# Editing an antibody against the S1 motif domain of ribosomal protein bS1c

Our target is the S1 motif domain of small ribosomal subunit protein bS1c from Porphyra purpurea: DSLLDVRIKGFNKGGMIVNLEGISGFVPNSHLNNFSKNTSSTNKFIKLKLLNVEEKSNNLILSHR

Our starting binder is an antibody Fv: VH: QVQLVQSGAEVKKPGSSVKVSCKASGGTSSSQTTSWVRQAPGQGLEWMGWILKVIGRTNYAQKFQGRVIITADESSNTAYMELNSLKSEDTAVYYCAKLVYYNPDSSDYYNYQYSIIWGQGTMVTVSS VL: DIVLTQTPLSLPVSLGDQASISCRSSQSLVDDDGDTLLHWYLQKPGQSPKLLIYKVSNRASGVPDRFSGSGSGTDFTLKISRVEAEDLGVYFCSQTLSRQRLTFGAGTKLELK

This is the structural model for those sequences.
């Protein structure tokens, strides 16, 4: 599928928190293929694949794999 | 760079509807949101609404709520704006617009540019 | 909604004059990254708006250095140091802080005296 340009908002124990044009998203650790977590990447854009959309919340689950 | 190409000019009667298309092509970094903005002759720009195509979510300006329908076709990379119950006051040039995120070297992450690219505009004339 | 108020609405000039256009925002346009999302466009008759300045002071590709932007928070200025014939048209400020609801200034018509 097409890659989406999403903004990195931060990290938690389970992965990376992102935002797609106002919509919350999350990349699980298992899908962060070789990406190095650090605060310098916060608020920068990264290309990710969409895995799933939670219908009620519209939260996105994405992958860097 | 992303280019937005809109359908041609239309002449409509009051009470009818118009559907304007906006096809996006080219470029590697543009938003998932397509906005629609109109400009009546001699007037400023007026935001009508948008669609976020990845989830099909729309948001309409209150002035147009109930009269505007914004849709997207992912297979053709085309957004549509339909305006119903046309009045003479709806005579305007209708633009589609997208925010641009700049990625100069295709790295894993990048700084962005929040600016707007515009379609060429579609003149819609509503007259008796 | 974020209201953008431009002054003046009409700016008659002679070629070679300096021109200055003001845009005031009803609220701060600074986002959580510290970027100020205020932009300037020029629209010539029969054309779509063309980007001149993004994020207050950055010239778009191909825009001559006689165009400059400044300001902070809620008060912004576009200056043209020496007006040329190709600069005539309507100038708009716009904001993209509210990505879901874009707003625009009413426009300033730069025209010959």

Let's look at the site. Binder residues are marked heavy or light, all others are the target's, and numbering is sequential along each chain. The heavy chain meets acidic D5 and E21 and hydrophobic I23 and F45, while the light chain faces basic R7 and K9. Every structure and outcome here is a computed prediction, plausible but unmeasured.

## Trial 1: heavy T33→F/Y101→V

We begin by making two polar side chains hydrophobic. Heavy T33 and heavy Y101 both hydrogen-bond to E21, and the tyrosine also leans on F45.

Note that the pair is expected to weaken the complex, so the start remains our baseline. No reliable pose emerges, but neither new side chain can hydrogen-bond, which may leave E21 unsatisfied.

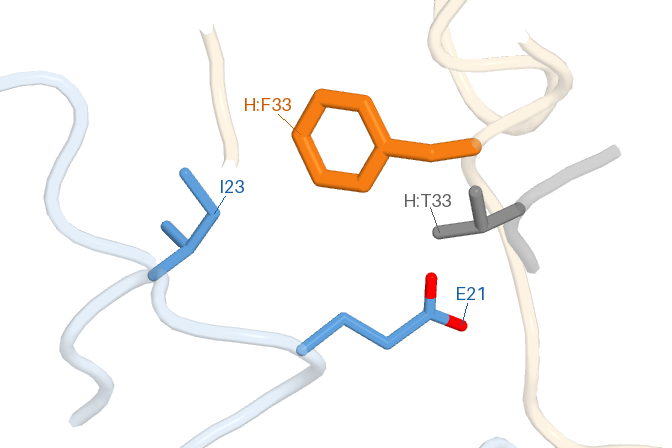
Heavy T33→F near E21 and I23, with the old side chain gray, the new one orange and target residues blue. The close-ups each come from a single predicted structure, whose polar contacts are dashed; the text follows the consensus of the predictions, so the two can differ.

## Trial 2: heavy S30→R / light L37→Y

Next, each chain's CDR1 gets a larger residue. Heavy S30 only grazes D5, and light L37 has no lasting contact.

Per the model, these edits probably enhance recognition, and both join the baseline. The arginine forms a salt bridge with D5, the tyrosine brushes R7, and the pose shifts. Charge pairing is a plausible reason, though neither edit is tested alone.

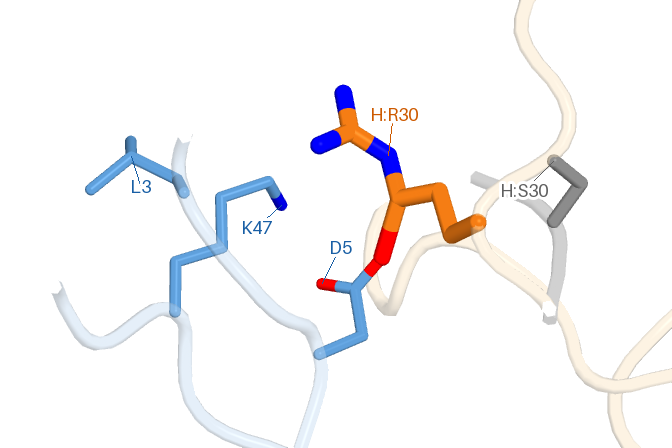
Heavy S30→R with L3, D5 and K47.

## Trial 3: heavy N111→D

In CDR-H3, heavy N111, which holds nothing steadily, becomes an acid.

We can annotate this as probably a better binder, and carry it forward. The aspartate finds no stable partner either. Heavy V54 gains L50 while heavy Y110 loses its packing against F45, so the contacts offer no clear explanation.

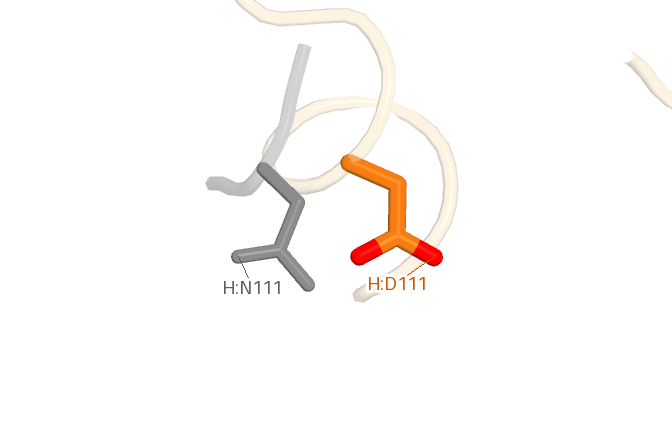
Heavy N111→D, with no target residue near enough to draw.

## Trial 4: heavy R30→S/I116→V

Heavy R30, now bonded to D5 and the L3 backbone, returns to serine. Heavy I116, without a regular partner, shrinks to valine.

Consider this pair, which tends to worsen predicted binding; the baseline stays. The serine scarcely reaches D5, the valine engages nothing, and the pose moves. Losing the arginine's bonds is the likeliest cost.

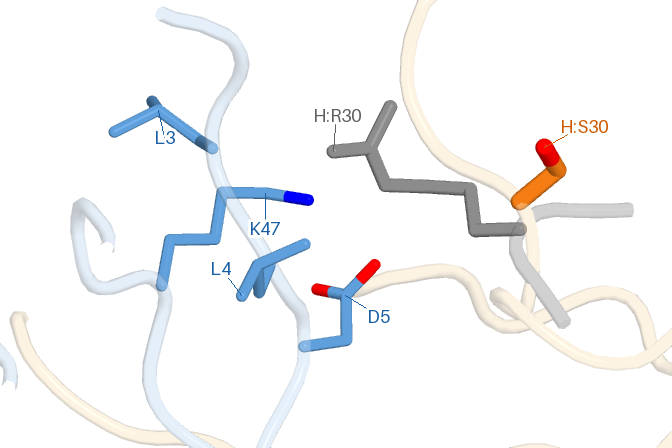
Heavy R30→S with L3, L4, D5 and K47.

## Trial 5: heavy L52→Y/R57→I/Y101→K / light R99→E

Here the edits span several loops. Heavy L52 rests on I23, heavy R57 bonds to the N58 backbone, and heavy Y101 bonds to the D5 backbone while touching E21 and F45. Light R99 lies against E21 and G22, near R7.

The computed binding verdict is greatly worsened, and we keep none of them. With no trustworthy pose, we cannot assign blame.

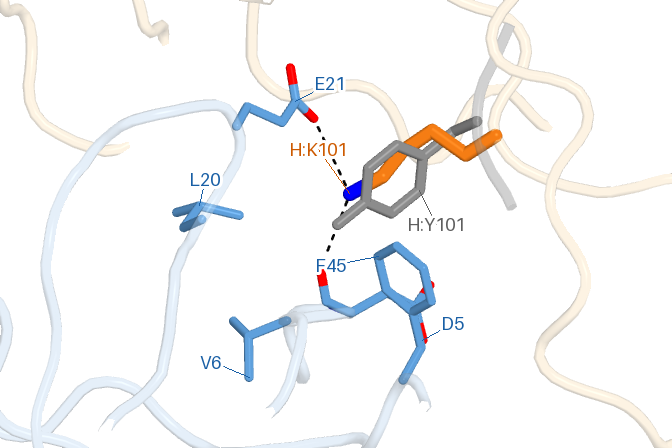
Heavy Y101→K with D5, E21 and F45.

## Trial 6: heavy R57→I/Y101→K

Now take just two of those edits, replacing the arginine at N58 and the tyrosine among D5, E21 and F45.

With these, the binder may well bind far less avidly in the model, so the baseline holds. The pose is again uncertain, but this pair suffices for a large loss. Perhaps lysine cannot replace the ring's packing, nor isoleucine the arginine's hydrogen bond.

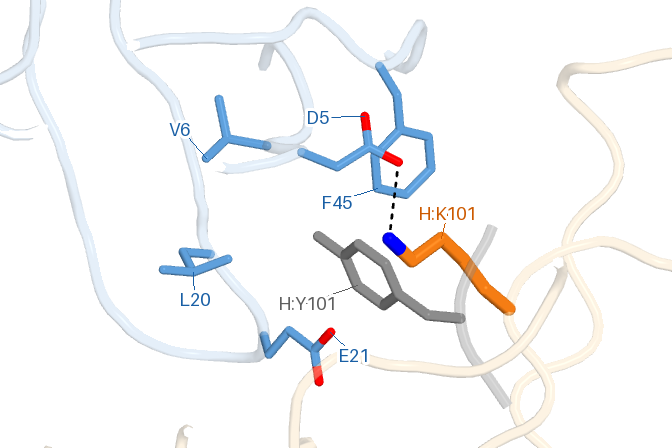
Heavy Y101→K amid D5, V6, L20, E21 and F45.

## Trial 7: heavy L52→I/Y102→H / light K55→D/T96→S

Of the residues changing here, heavy L52 touches I23 and heavy Y102 touches F45. Light K55 and light T96 have no persistent contacts.

Note that this set is expected to strengthen the complex greatly, and it becomes our baseline. In a shifted pose, light D55 forms a salt bridge with R7 and heavy I52 keeps I23, while heavy H102 and light S96 hold nothing steadily. Heavy Y101 gains a hydrogen bond to E21, and heavy D108 pairs backbones with K47. Reversing the charge facing R7 plausibly helps, but credit belongs to the set.

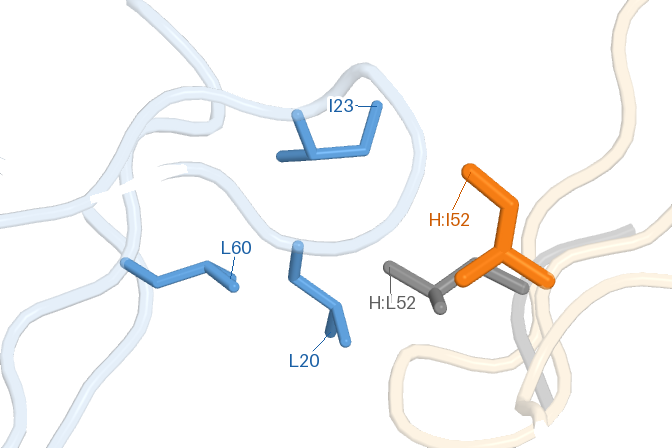
Heavy L52→I with L20, I23 and L60.

## Trial 8: heavy R30→S/D111→N / light Y37→L/S96→T

These positions all revert. In this baseline, heavy R30 engages L3, D5 and K47, heavy D111 pairs with K44, light Y37 hydrogen-bonds to K9, and light S96 lacks a partner.

Per the model, reverting probably impairs recognition severely, so the baseline stands. Heavy S30 hydrogen-bonds to D5 and heavy N111 touches K44, but neither light residue makes lasting contact. The lost salt bridges and K9 bond may add up.

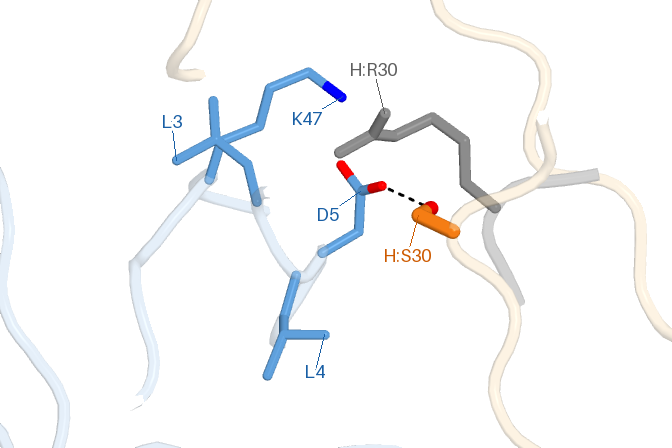
Heavy R30→S beside L3, L4, D5 and K47.

## Trial 9: heavy Y109→M / light D35→E

Heavy Y109, becoming methionine, nestles among I8, F35, K44 and I46 and hydrogen-bonds to S41. Light D35, lengthening to glutamate, bridges R7 and K9.

Consider the prediction: this pair tends to worsen binding, and we leave it behind. Glutamate keeps the salt bridges, while methionine loses I8 and the S41 bond. That suggests tyrosine fits better, although light D31 also loses its bridge to K9.

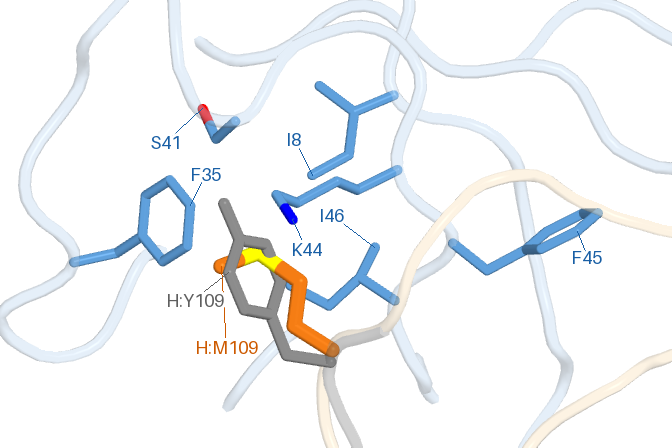
Heavy Y109→M with I8, F35, S41, K44 and I46.

## Trial 10: heavy R30→F/D108→H / light D35→Q/D55→N

Every residue replaced here is charged. Heavy R30 pairs with D5, heavy D108 with R65, light D35 with R7 and K9, and light D55 with R7.

The verdict on modelled binding is much worsened; nothing carries forward. The pose shifts, the histidine settles against H64, and the other new residues lose steady contact. Lost charge complementarity is the probable cause.

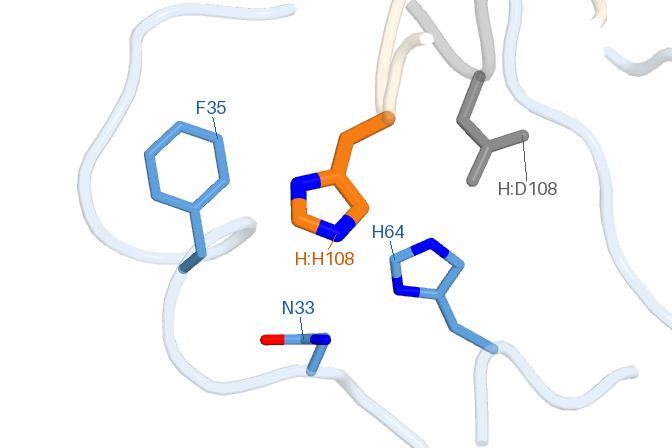
Heavy D108→H with N33, F35 and H64, the old binder laid onto the new pose.

## Trial 11: light D31→Q

Light D31, salt-bridged to K9, becomes a neutral amide.

With this edit, the model suggests, the binder may well bind less avidly, so we keep aspartate. Glutamine lets go of K9, and heavy Y101 loses its bond to the D5 backbone. The negative charge seems useful even with other acids nearby.

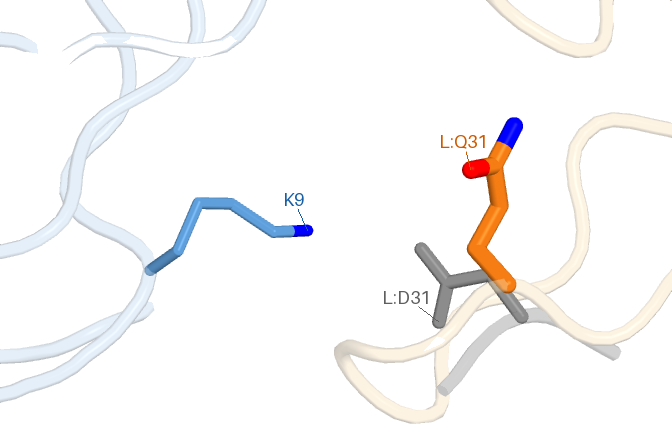
Light D31→Q with K9.

## Trial 12: heavy T33→D

Heavy T33, which lies against E21 and hydrogen-bonds to it, becomes aspartate.

Note that this edit alone is expected to weaken the complex sharply; threonine stays. The backbone bond survives, but the side-chain bond gives way to acid facing acid. Repulsion from E21 is the likely reason.

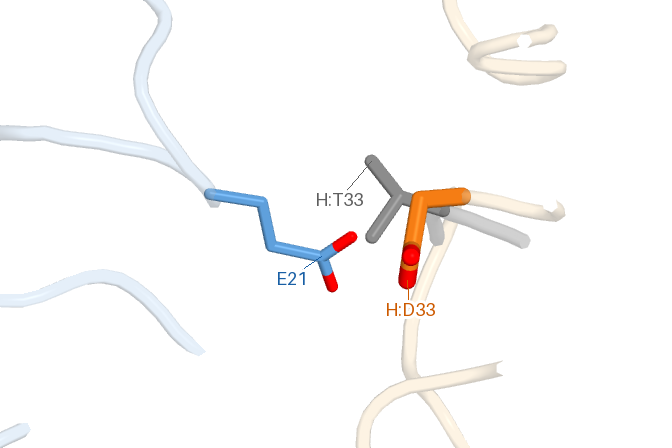
Heavy T33→D with E21.

## Trial 13: heavy R57→L / light D35→E

Heavy R57, hydrogen-bonded to N58, becomes leucine, and light D35, bridging R7 and K9, again becomes glutamate.

Per the model, the pair probably impairs recognition greatly, and we drop it. Leucine merely skims I23 and N58, and this time glutamate loses its bridges. Since it kept them in trial 9, extra length alone seems an incomplete explanation, and losing the N58 bond may contribute.

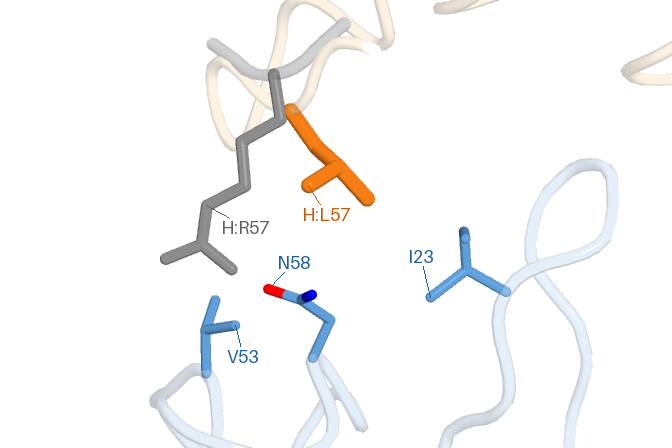
Heavy R57→L with I23, V53 and N58.

## Trial 14: heavy Y110→M

Methionine replaces heavy Y110, which hydrogen-bonds to D5, lies against F45 and pairs with its backbone.

Consider this lone edit, which tends to worsen computed binding markedly; the baseline is unchanged. Of those contacts, only the backbone pairing remains, suggesting that the ring, the hydroxyl or both matter.

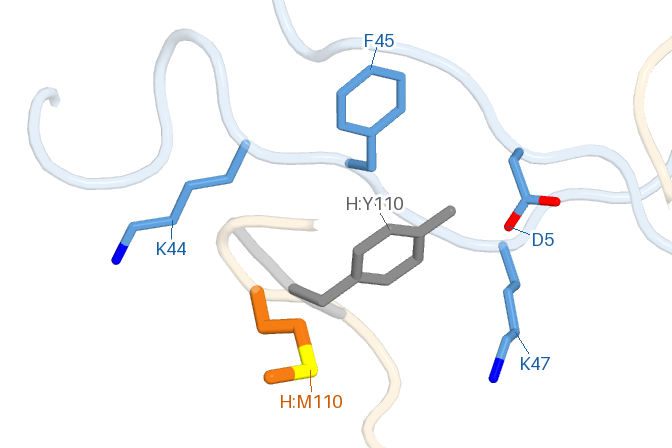
Heavy Y110→M with D5, K44, F45 and K47.

## Trial 15: heavy I52→L/R57→K/D111→N/Q113→E

Each residue here becomes a close relative. Heavy I52 touches I23, heavy R57 bonds to N58, heavy D111 pairs with K44, and heavy Q113 grazes F45.

The predicted binding verdict is far worse, and we keep the baseline. Leucine touches L20 and I23, and glutamate still grazes F45. Lysine hardly reaches N58, and asparagine offers K44 a hydrogen bond in place of the salt bridge. Those polar losses may explain the drop.

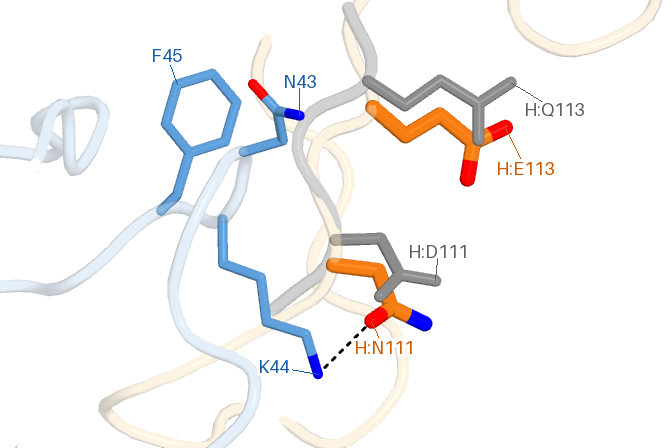
Heavy D111→N/Q113→E with N43, K44 and F45.

## What this target wants

The best design comes from trial 7 and is predicted to bind far better than the start, with a confidently modelled interface. It carries heavy S30→R/L52→I/Y102→H/N111→D and light L37→Y/K55→D/T96→S.

Here is its sequence: VH: QVQLVQSGAEVKKPGSSVKVSCKASGGTSRSQTTSWVRQAPGQGLEWMGWIIKVIGRTNYAQKFQGRVIITADESSNTAYMELNSLKSEDTAVYYCAKLVYHNPDSSDYYDYQYSIIWGQGTMVTVSS VL: DIVLTQTPLSLPVSLGDQASISCRSSQSLVDDDGDTYLHWYLQKPGQSPKLLIYDVSNRASGVPDRFSGSGSGTDFTLKISRVEAEDLGVYFCSQSLSRQRLTFGAGTKLELK

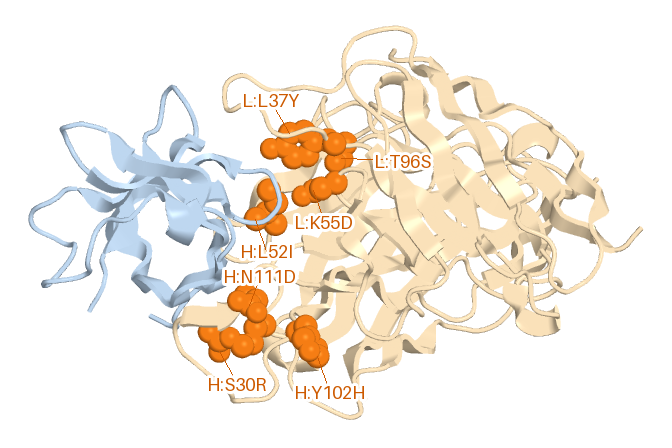
The whole final complex, target pale blue and binder pale orange, with side chains changed from the start as orange spheres.

The predictions favor tyrosines at heavy 101, 109 and 110, combining packing around F45 and I46 with hydrogen bonds; the evidence is cleanest at heavy 110. Around that core, they favor matched charges: arginine at heavy 30 for D5, aspartates at heavy 108 and 111 for R65 and K44, and aspartates at light 31, 35 and 55 for R7 and K9. They also favor threonine at heavy 33 for E21, an aliphatic residue at heavy 52 for I23, arginine at heavy 57 for N58, and tyrosine at light 37 for K9. Most of these preferences rest on grouped edits.

They argue against placing an acid beside E21, neutralizing the salt bridges, or trading the central tyrosines for non-aromatic side chains.